The target is thioredoxin from Iamiaceae.

Target sequence: MHTPTTAHPSVRVLDEASFDEVVAAPDLPVLVDFWATWCGPCAPMADVLEAFAAAEAGRVVVASVDIDAHPGLARRFEVMSAPTLLLFVDGRPEGRWVGARGPGRLREDLAPHLARG

Starting minibinder sequence: RYYDEEFLGRLRFRGREYEYYVFEYREKYAYVVLWDVNDDDEYYFRIDRDELPYLEDIFRDFLALQ

Backbone model:
């Protein structure tokens, strides 16, 4: 049996090769955190998203993109500020939230998009 | 608040007041924070130095998309 070394991360790290495949998956909405190392609130936001991903497992896929490593993705989705959260449903952007937020506000923002799970 | 940062300017947009500061210059980039004074919200950007003269316009376009 093969077990990946990072078998338990709740947030998937994306690159340009994996991005379209993951966000186009038909089963669940995909929430993508566009972040950067120079962005002070990005590290705490990543912690919030890890907990959110675990709590909402089976209802949403949570992923992240480093915008310095993947500037083409940032340009494609007009991500000008970090952090920016984009929600994809069937590969289409359906929600956009700019700036860091705590767990309560994150849950409120996403609740309308996670109905019936 | 931003004691180690250089004040670049301020703007008003839809009744809200913003200030913006550079907190790091590196090679061709300036790293800038846009602060919503009213809500104490912060937005972080990497800006080409060539675009600094247009920074107010960049921020107005950004805020219009929110």
């Amino acid at each position: 049996m093969h077990t990946p070394t990072t078998a338990h991360p709740s947030v998937r790290v994306l690159d340009e090769a994996s991005f379209d495949e993951v966000v186009a998956a038909p089963d669940l909405p995909v929430l993508v955190d566009f972040w950067a190392t120079w962005c002070g609130p990005c590290a705490p936001m990543a912690d919030v998203l890890e907990a959110f991903a675990a709590a909402e497992a089976g209802r949403v896929v949570v992923a992240s993109v480093d915008i310095d490593a993947h500037p083409g993705l940032a340009r494609r989705f007009e991500v000008m500020s970090a952090p920016t959260l984009l929600l994809f449903v069937d590969g289409r952007p359906e929600g956009r939230w700019v700036g860091a937020r705590g767990p309560g506000r994150l849950r409120e923002d996403l609740a309308p998009h996670l109905a019936r799970g | 608040r931003y004691y180690d940062e250089e004040f670049l300017g301020r703007l008003r947009f839809r009744g809200r007041e913003y200030e913006y500061y550079v907190f790091e210059y590196r090679e061709k980039y300036a790293y800038v924070v846009l602060w919503d004074v009213n809500d104490d919200d912060e937005y972080y950007f990497r800006i080409d130095r060539d675009e600094l003269p247009y920074l107010e316009d960049i921020f107005r376009d950004f805020l219009a998309l929110q």

All structures and effects on binding described here are computed predictions, not measurements.

## Mutant 1

How do I58->V and F62->W, both in the binder's helix, look for binding?

Result: Promising; predicted binding improves on the starting design. Position 58 only grazes target M80, before and after. W62 lies against target M80, S81 and V98 as F62 did, and binder Q66 gains a hydrogen bond to target R96. The larger ring may cover this mostly nonpolar patch better, though neither edit is tested alone. This mutant becomes the template, the best design so far, on which new edits are made.

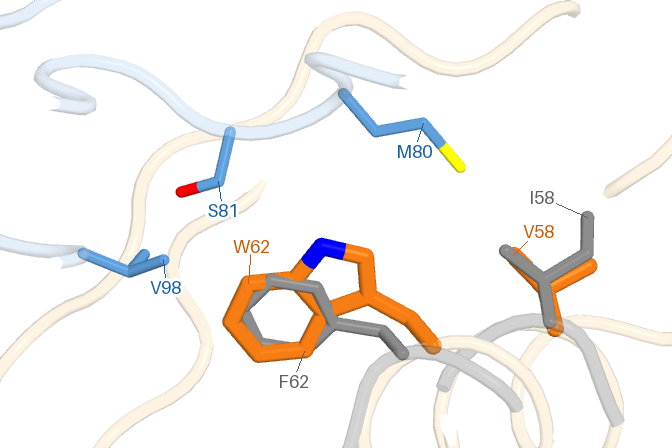
F62->W and I58->V beside target M80, S81 and V98, with old side chains in gray, new ones in orange and target residues in blue. Only one of the repeated predictions is pictured each time, with dashes for its possible hydrogen bonds; the description keeps to bonds found in a majority of the models.

## Mutant 2

With Y44->R and R46->G in its fourth strand, does the binder still hold onto the target as well as before?

Result: No, it is predicted to hold on far less well. In the template, Y44 rests against target W38, C39 and P41, with backbone hydrogen bonds to S81 and A82. Binder R46 touches target W38 and forms a salt bridge with D68. The mutant cannot be placed reliably, plausibly because it gives up both an aromatic ring and a charge pair.

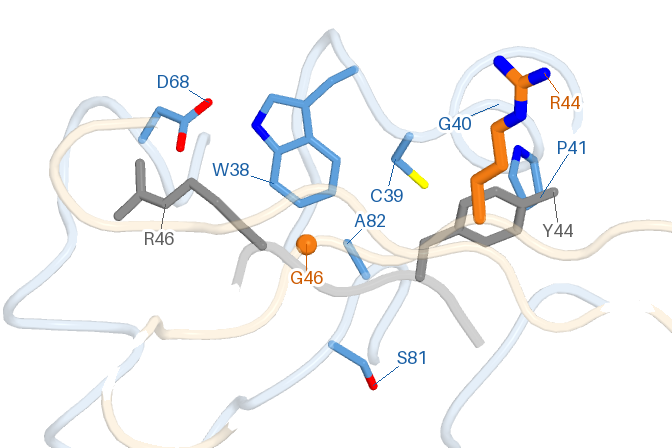
Y44->R and R46->G with target W38, C39, P41, D68, S81 and A82.

## Mutant 3

Does the mutant with Y31->V and Y44->D bind less well than the template?

Result: Yes, far less well in the prediction. Position 31, in the binder's third strand, still touches target W38. D44 stays against target W38, C39 and P41 and bonded to A82, but trades the hydrogen bond with S81 for one with G40's backbone. Since most contacts persist, the cost may come from smaller side chains or from a charge on a nonpolar surface.

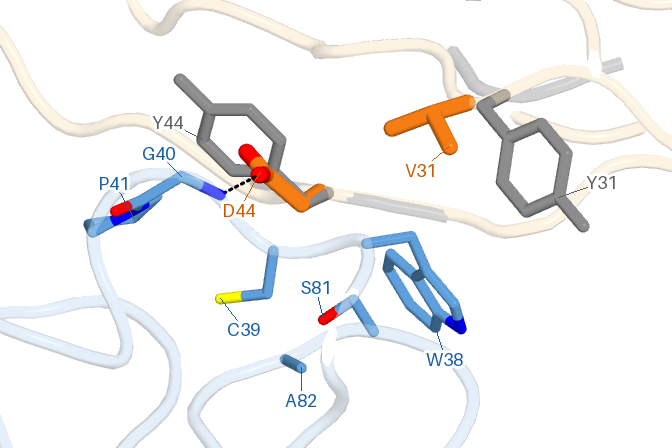
Y44->D and Y31->V near target W38, C39, G40 and P41.

## Mutant 4

Should F23->D and F45->W make the binder worse than the template?

Result: Yes, it is expected to bind far worse. In the template, F23 in the second strand brushes target W38, while F45 in the fourth sits against target M80 and S81. The mutant has no dependable bound position. Tryptophan may be too bulky at 45, or aspartate may destabilize the binder's sheet.

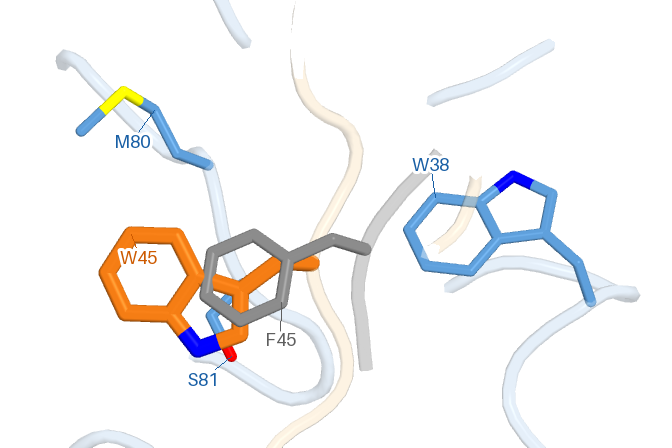
F45->W with target W38, M80 and S81.

## Mutant 5

How does L65->K, at the end of the binder's helix, look for binding?

Result: Promising; computed binding improves. L65 grazed target E78, whereas K65 makes no lasting target contact, and binder Q66 loses its hydrogen bond to target R96. These contacts do not explain the gain, though lysine may suit an exposed site near an acidic residue. The edit joins the template.

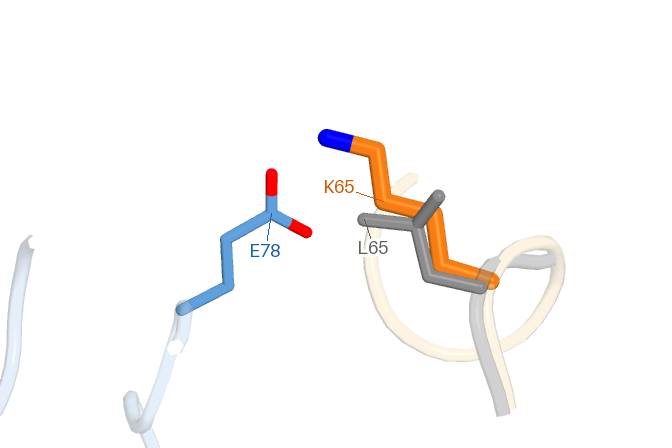
L65->K near target E78.

## Mutant 6

After Y31->F and R46->K, does the binder hold onto the target as well as before?

Result: Yes, and it is predicted to hold even better. F31 lacks the hydroxyl but keeps a ring against target W38. K46, like the arginine, touches target W38 and pairs with D68. These conservative edits may refine the fit around W38, but the unchanged contacts do not reveal which helps. Both enter the template.

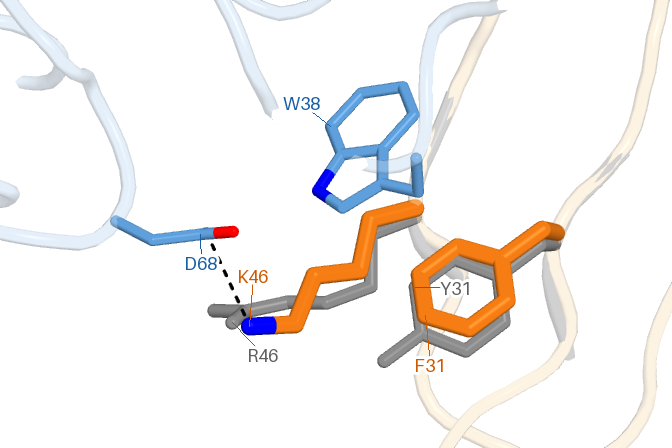
R46->K and Y31->F beside target W38 and D68.

## Mutant 7

Does the D61->R mutant bind less well than the template?

Result: No, it is modelled to bind about as well. Neither side chain at this helix position keeps contact with the target, which may be why reversing the charge matters little. The template retains D61.

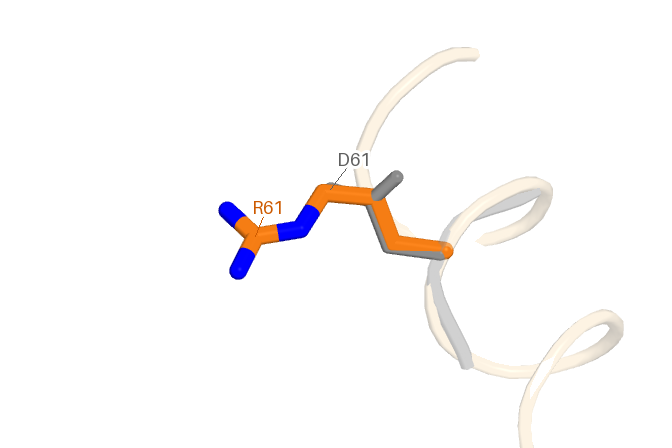
D61->R, with no target residue near enough to draw.

## Mutant 8

Should a binder carrying Y44->L and F45->K bind worse than the template?

Result: Yes, predicted binding is far worse. The template's two rings span target W38, C39, P41, M80 and S81, and without them no reliable complex emerges. Leucine offers less surface than tyrosine, and lysine would bring a charge beside target M80, so either edit could contribute.

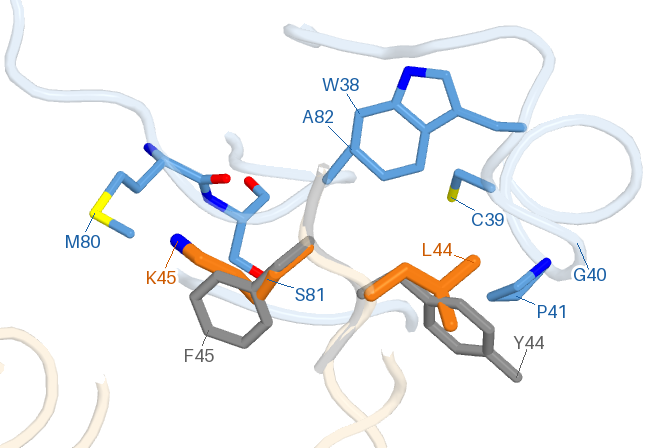
Y44->L and F45->K, with the mutant laid onto the template's pose, near target W38, C39, P41, M80 and S81.

## Mutant 9

How do the loop edits E51->D and Q66->N look for binding?

Result: Unremarkable, with predicted binding essentially unchanged. Position 51 stays off the target. Where Q66 only skimmed target R96 and V98, N66 hydrogen-bonds to the first and rests against the second, but binder Y44 loses its backbone hydrogen bond to target S81. These shifts may cancel or simply be minor. Neither edit is kept.

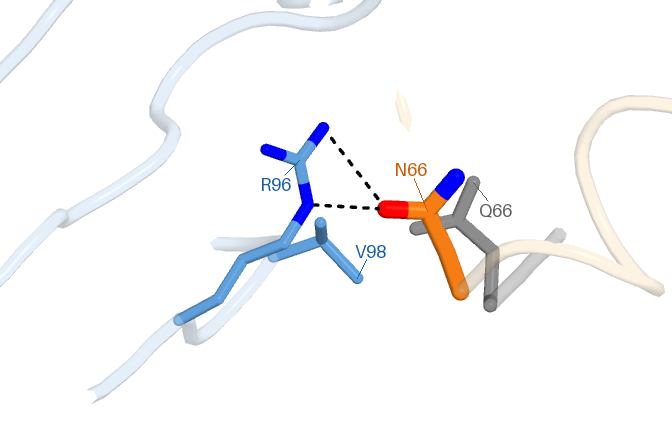
Q66->N beside target R96 and V98.

## Mutant 10

Does the Y3->P mutant still hold onto the target as well as the template?

Result: Yes, about as well in the computed complex. This loop position near the binder's N terminus has no stable target contact with either residue, and loops often accommodate proline. The template keeps Y3.

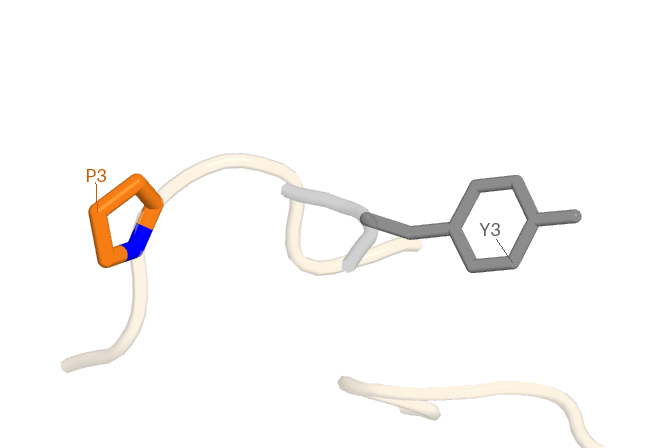
Y3->P, with the old binder laid onto the new pose and no target residue near enough to draw.

## Mutant 11

Does Y43->H, in the fourth strand, make the design bind less well?

Result: Yes, predicted binding weakens. Y43 covers target V98 and G99, but H43 reaches only V98, and binder Y44 loses its backbone hydrogen bond to target S81. The smaller, more polar ring probably covers this stretch less effectively. Y43 stays.

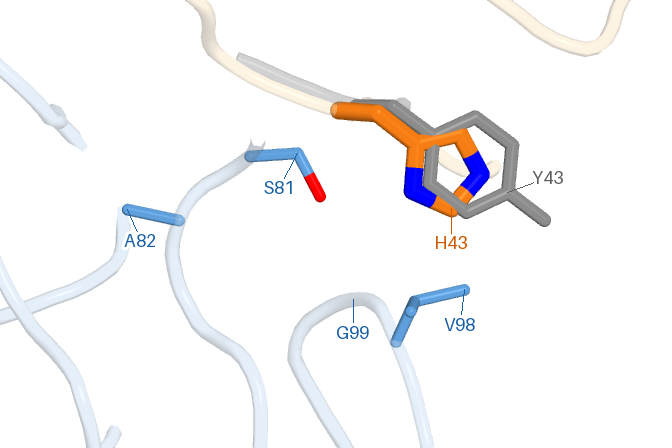
Y43->H with target S81, A82, V98 and G99.

## Mutant 12

Should the mutant with F23->A and K46->F bind worse than the template?

Result: Yes, it is expected to be far worse. Its position on the target is too uncertain to read new contacts. Phenylalanine cannot reproduce K46's salt bridge to target D68, and alanine removes a ring that brushes target W38 and may support the binder's fold. Either loss could matter.

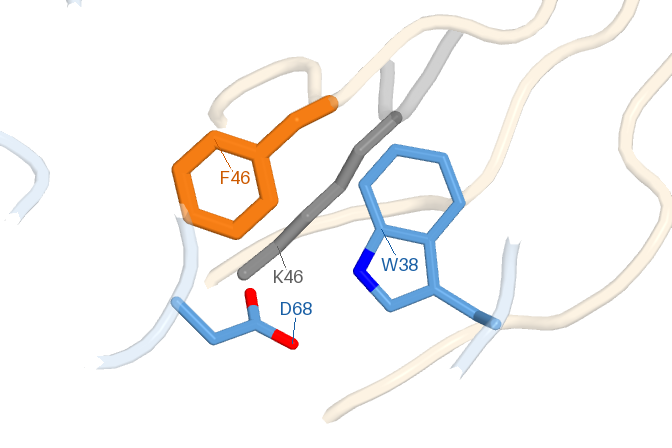
K46->F with target W38 and D68.

## Mutant 13

How do F31->H and Y43->L look for binding?

Result: Poor; modelled binding deteriorates sharply. H31 still meets target W38, but L43 only skims target S81, V98 and G99, where Y43 sat firmly on the last two. Binder W62 loses contact with target S81, while binder K46 gains a backbone hydrogen bond to target M80. Looser packing at 43 would agree with mutant 11, though a more polar ring at 31 may also hurt.

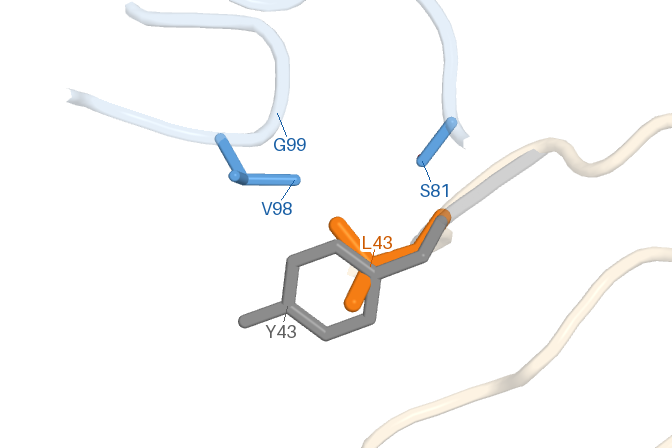
Y43->L near target S81, V98 and G99.

## Mutant 14

With Y3->P and D4->G together, does the binder hold on as well as before?

Result: Yes, its predicted hold is about the same. Neither loop position engages the target before or after, which again suggests that this end of the binder contributes little to the interface. The template is unchanged.

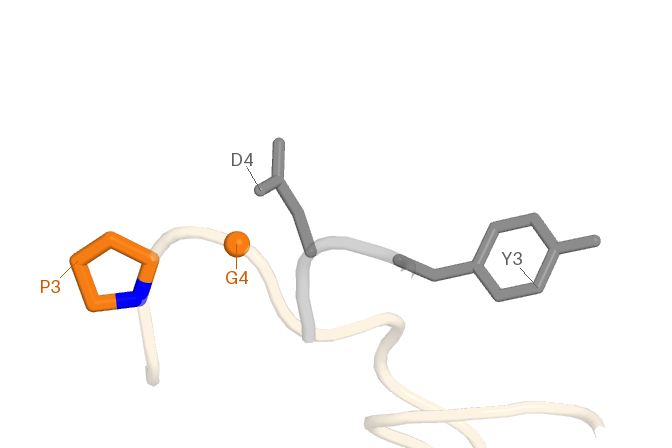
Y3->P and D4->G, with the old binder laid onto the new pose and no target residue within drawing range.

## Mutant 15

Does the Y44->S mutant bind less well than the template?

Result: Yes, it is computed to bind far less well. S44 keeps the backbone hydrogen bonds to target S81 and A82 and still touches W38, but no longer reaches C39 or P41. Binder Y2 gains contact with target G40 and P41 without making up the loss. Backbone pairing alone therefore seems insufficient without the broad tyrosine ring.

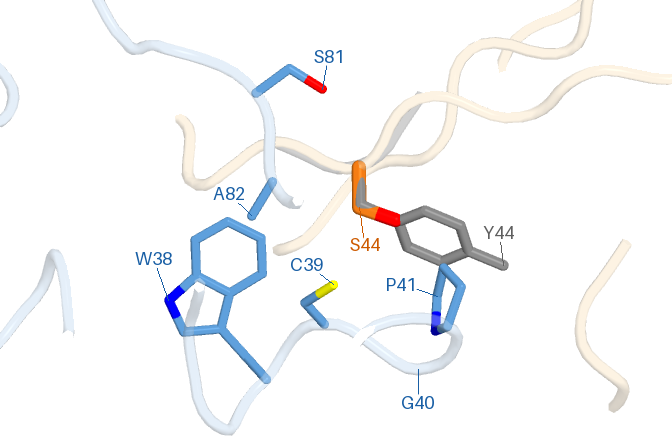
Y44->S with target W38, C39, P41, S81 and A82.

## Mutant 16

Should V22->A, in the second strand, leave binding worse than the template's?

Result: No, it is predicted to be about the same. Neither valine nor alanine makes a persistent target contact here, and the smaller side chain appears tolerated. The edit is not carried forward.

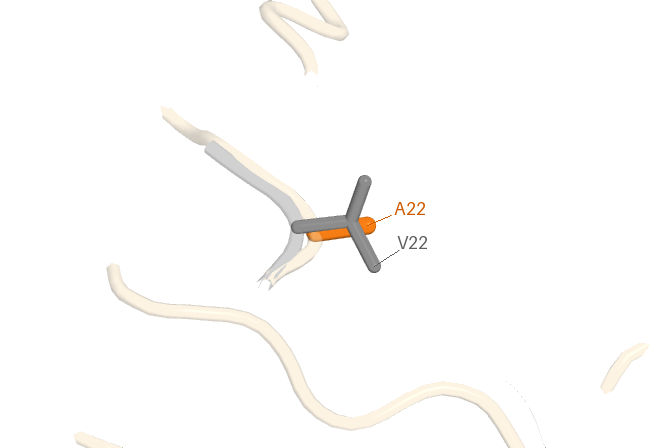
V22->A, with no target residue close enough to show.

## Mutant 17

How does F45->H look for binding?

Result: Poor; predicted binding falls steeply. H45 lies against target M80 and S81 just as F45 does, so the contacts alone do not explain the drop. The likely difference is polarity: methionine suits a nonpolar ring, while histidine's nitrogens are costly to bury without hydrogen-bond partners. F45 stays.

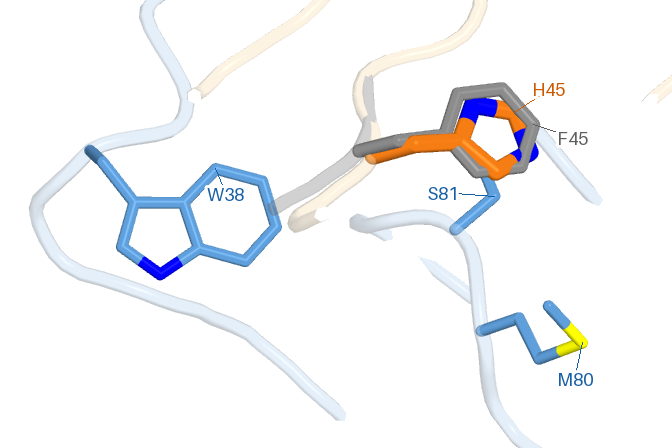
F45->H beside target W38, M80 and S81.

## Mutant 18

With F31->V and D41->E, does the binder still hold onto the target as well?

Result: Yes, about as well in the prediction. V31 still touches target W38, and E41 in the fourth strand preserves D41's salt bridge to target R105. Binder Y44 loses contact with target W38 at no evident net cost. Valine's acceptability here suggests that Y44->D was the main problem in mutant 3. Neither edit is adopted.

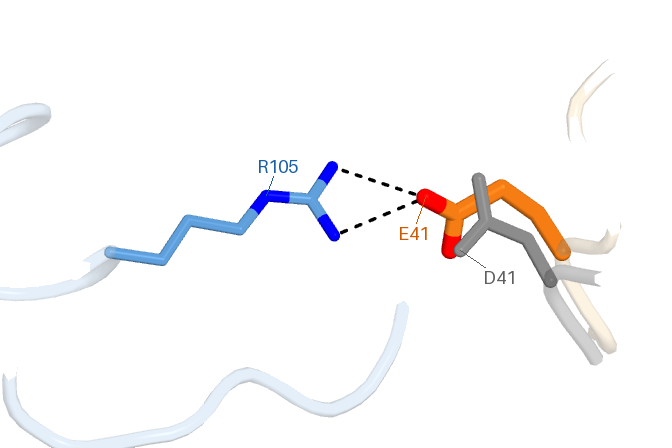
D41->E beside target R105.

## What the predictions favor

The best design is mutant 6, which carries Y31->F, R46->K, I58->V, F62->W and L65->K. It is predicted to bind far better than the start, with a confidently modelled interface.

Final sequence: RYYDEEFLGRLRFRGREYEYYVFEYREKYAFVVLWDVNDDDEYYFKIDRDELPYLEDVFRDWLAKQ

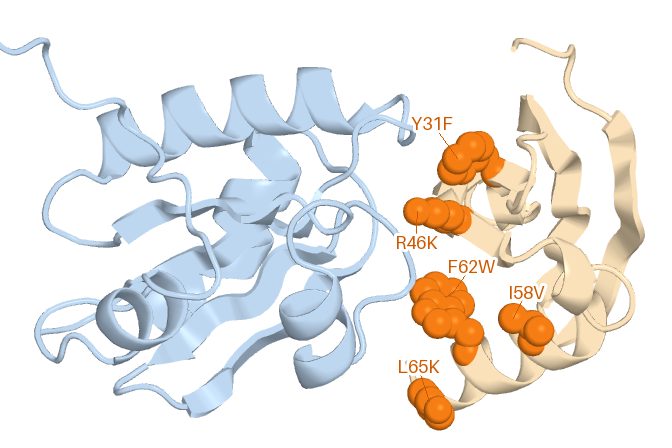
The whole final complex, with the target in pale blue, the binder in pale orange and side chains that differ from the start as orange spheres.

The predictions favor a binder strand that pairs with the target's backbone at A82 and presents a run of aromatic rings. Binder Y43 covers target V98 and G99, binder Y44 covers target W38, C39 and P41, and binder F45 offers a nonpolar face to target M80 and S81. From the helix, W62 adds a large ring over target M80, S81 and V98.

Around this core, the favored design has a positive residue at 46 for target D68 and an acidic one at 41 for target R105. Binder position 31 accepts phenylalanine or valine against target W38, and lysine is preferred to leucine at 65. The edits tried at binder positions 3, 4, 22, 51 and 61 make little difference.

The predictions argue most clearly against smaller or more polar side chains at binder positions 43 to 45, even when backbone bonds or contacts survive. Removing the charge at 46, removing the ring at 23 and enlarging the ring at 45 also look risky, though each is seen only alongside another edit.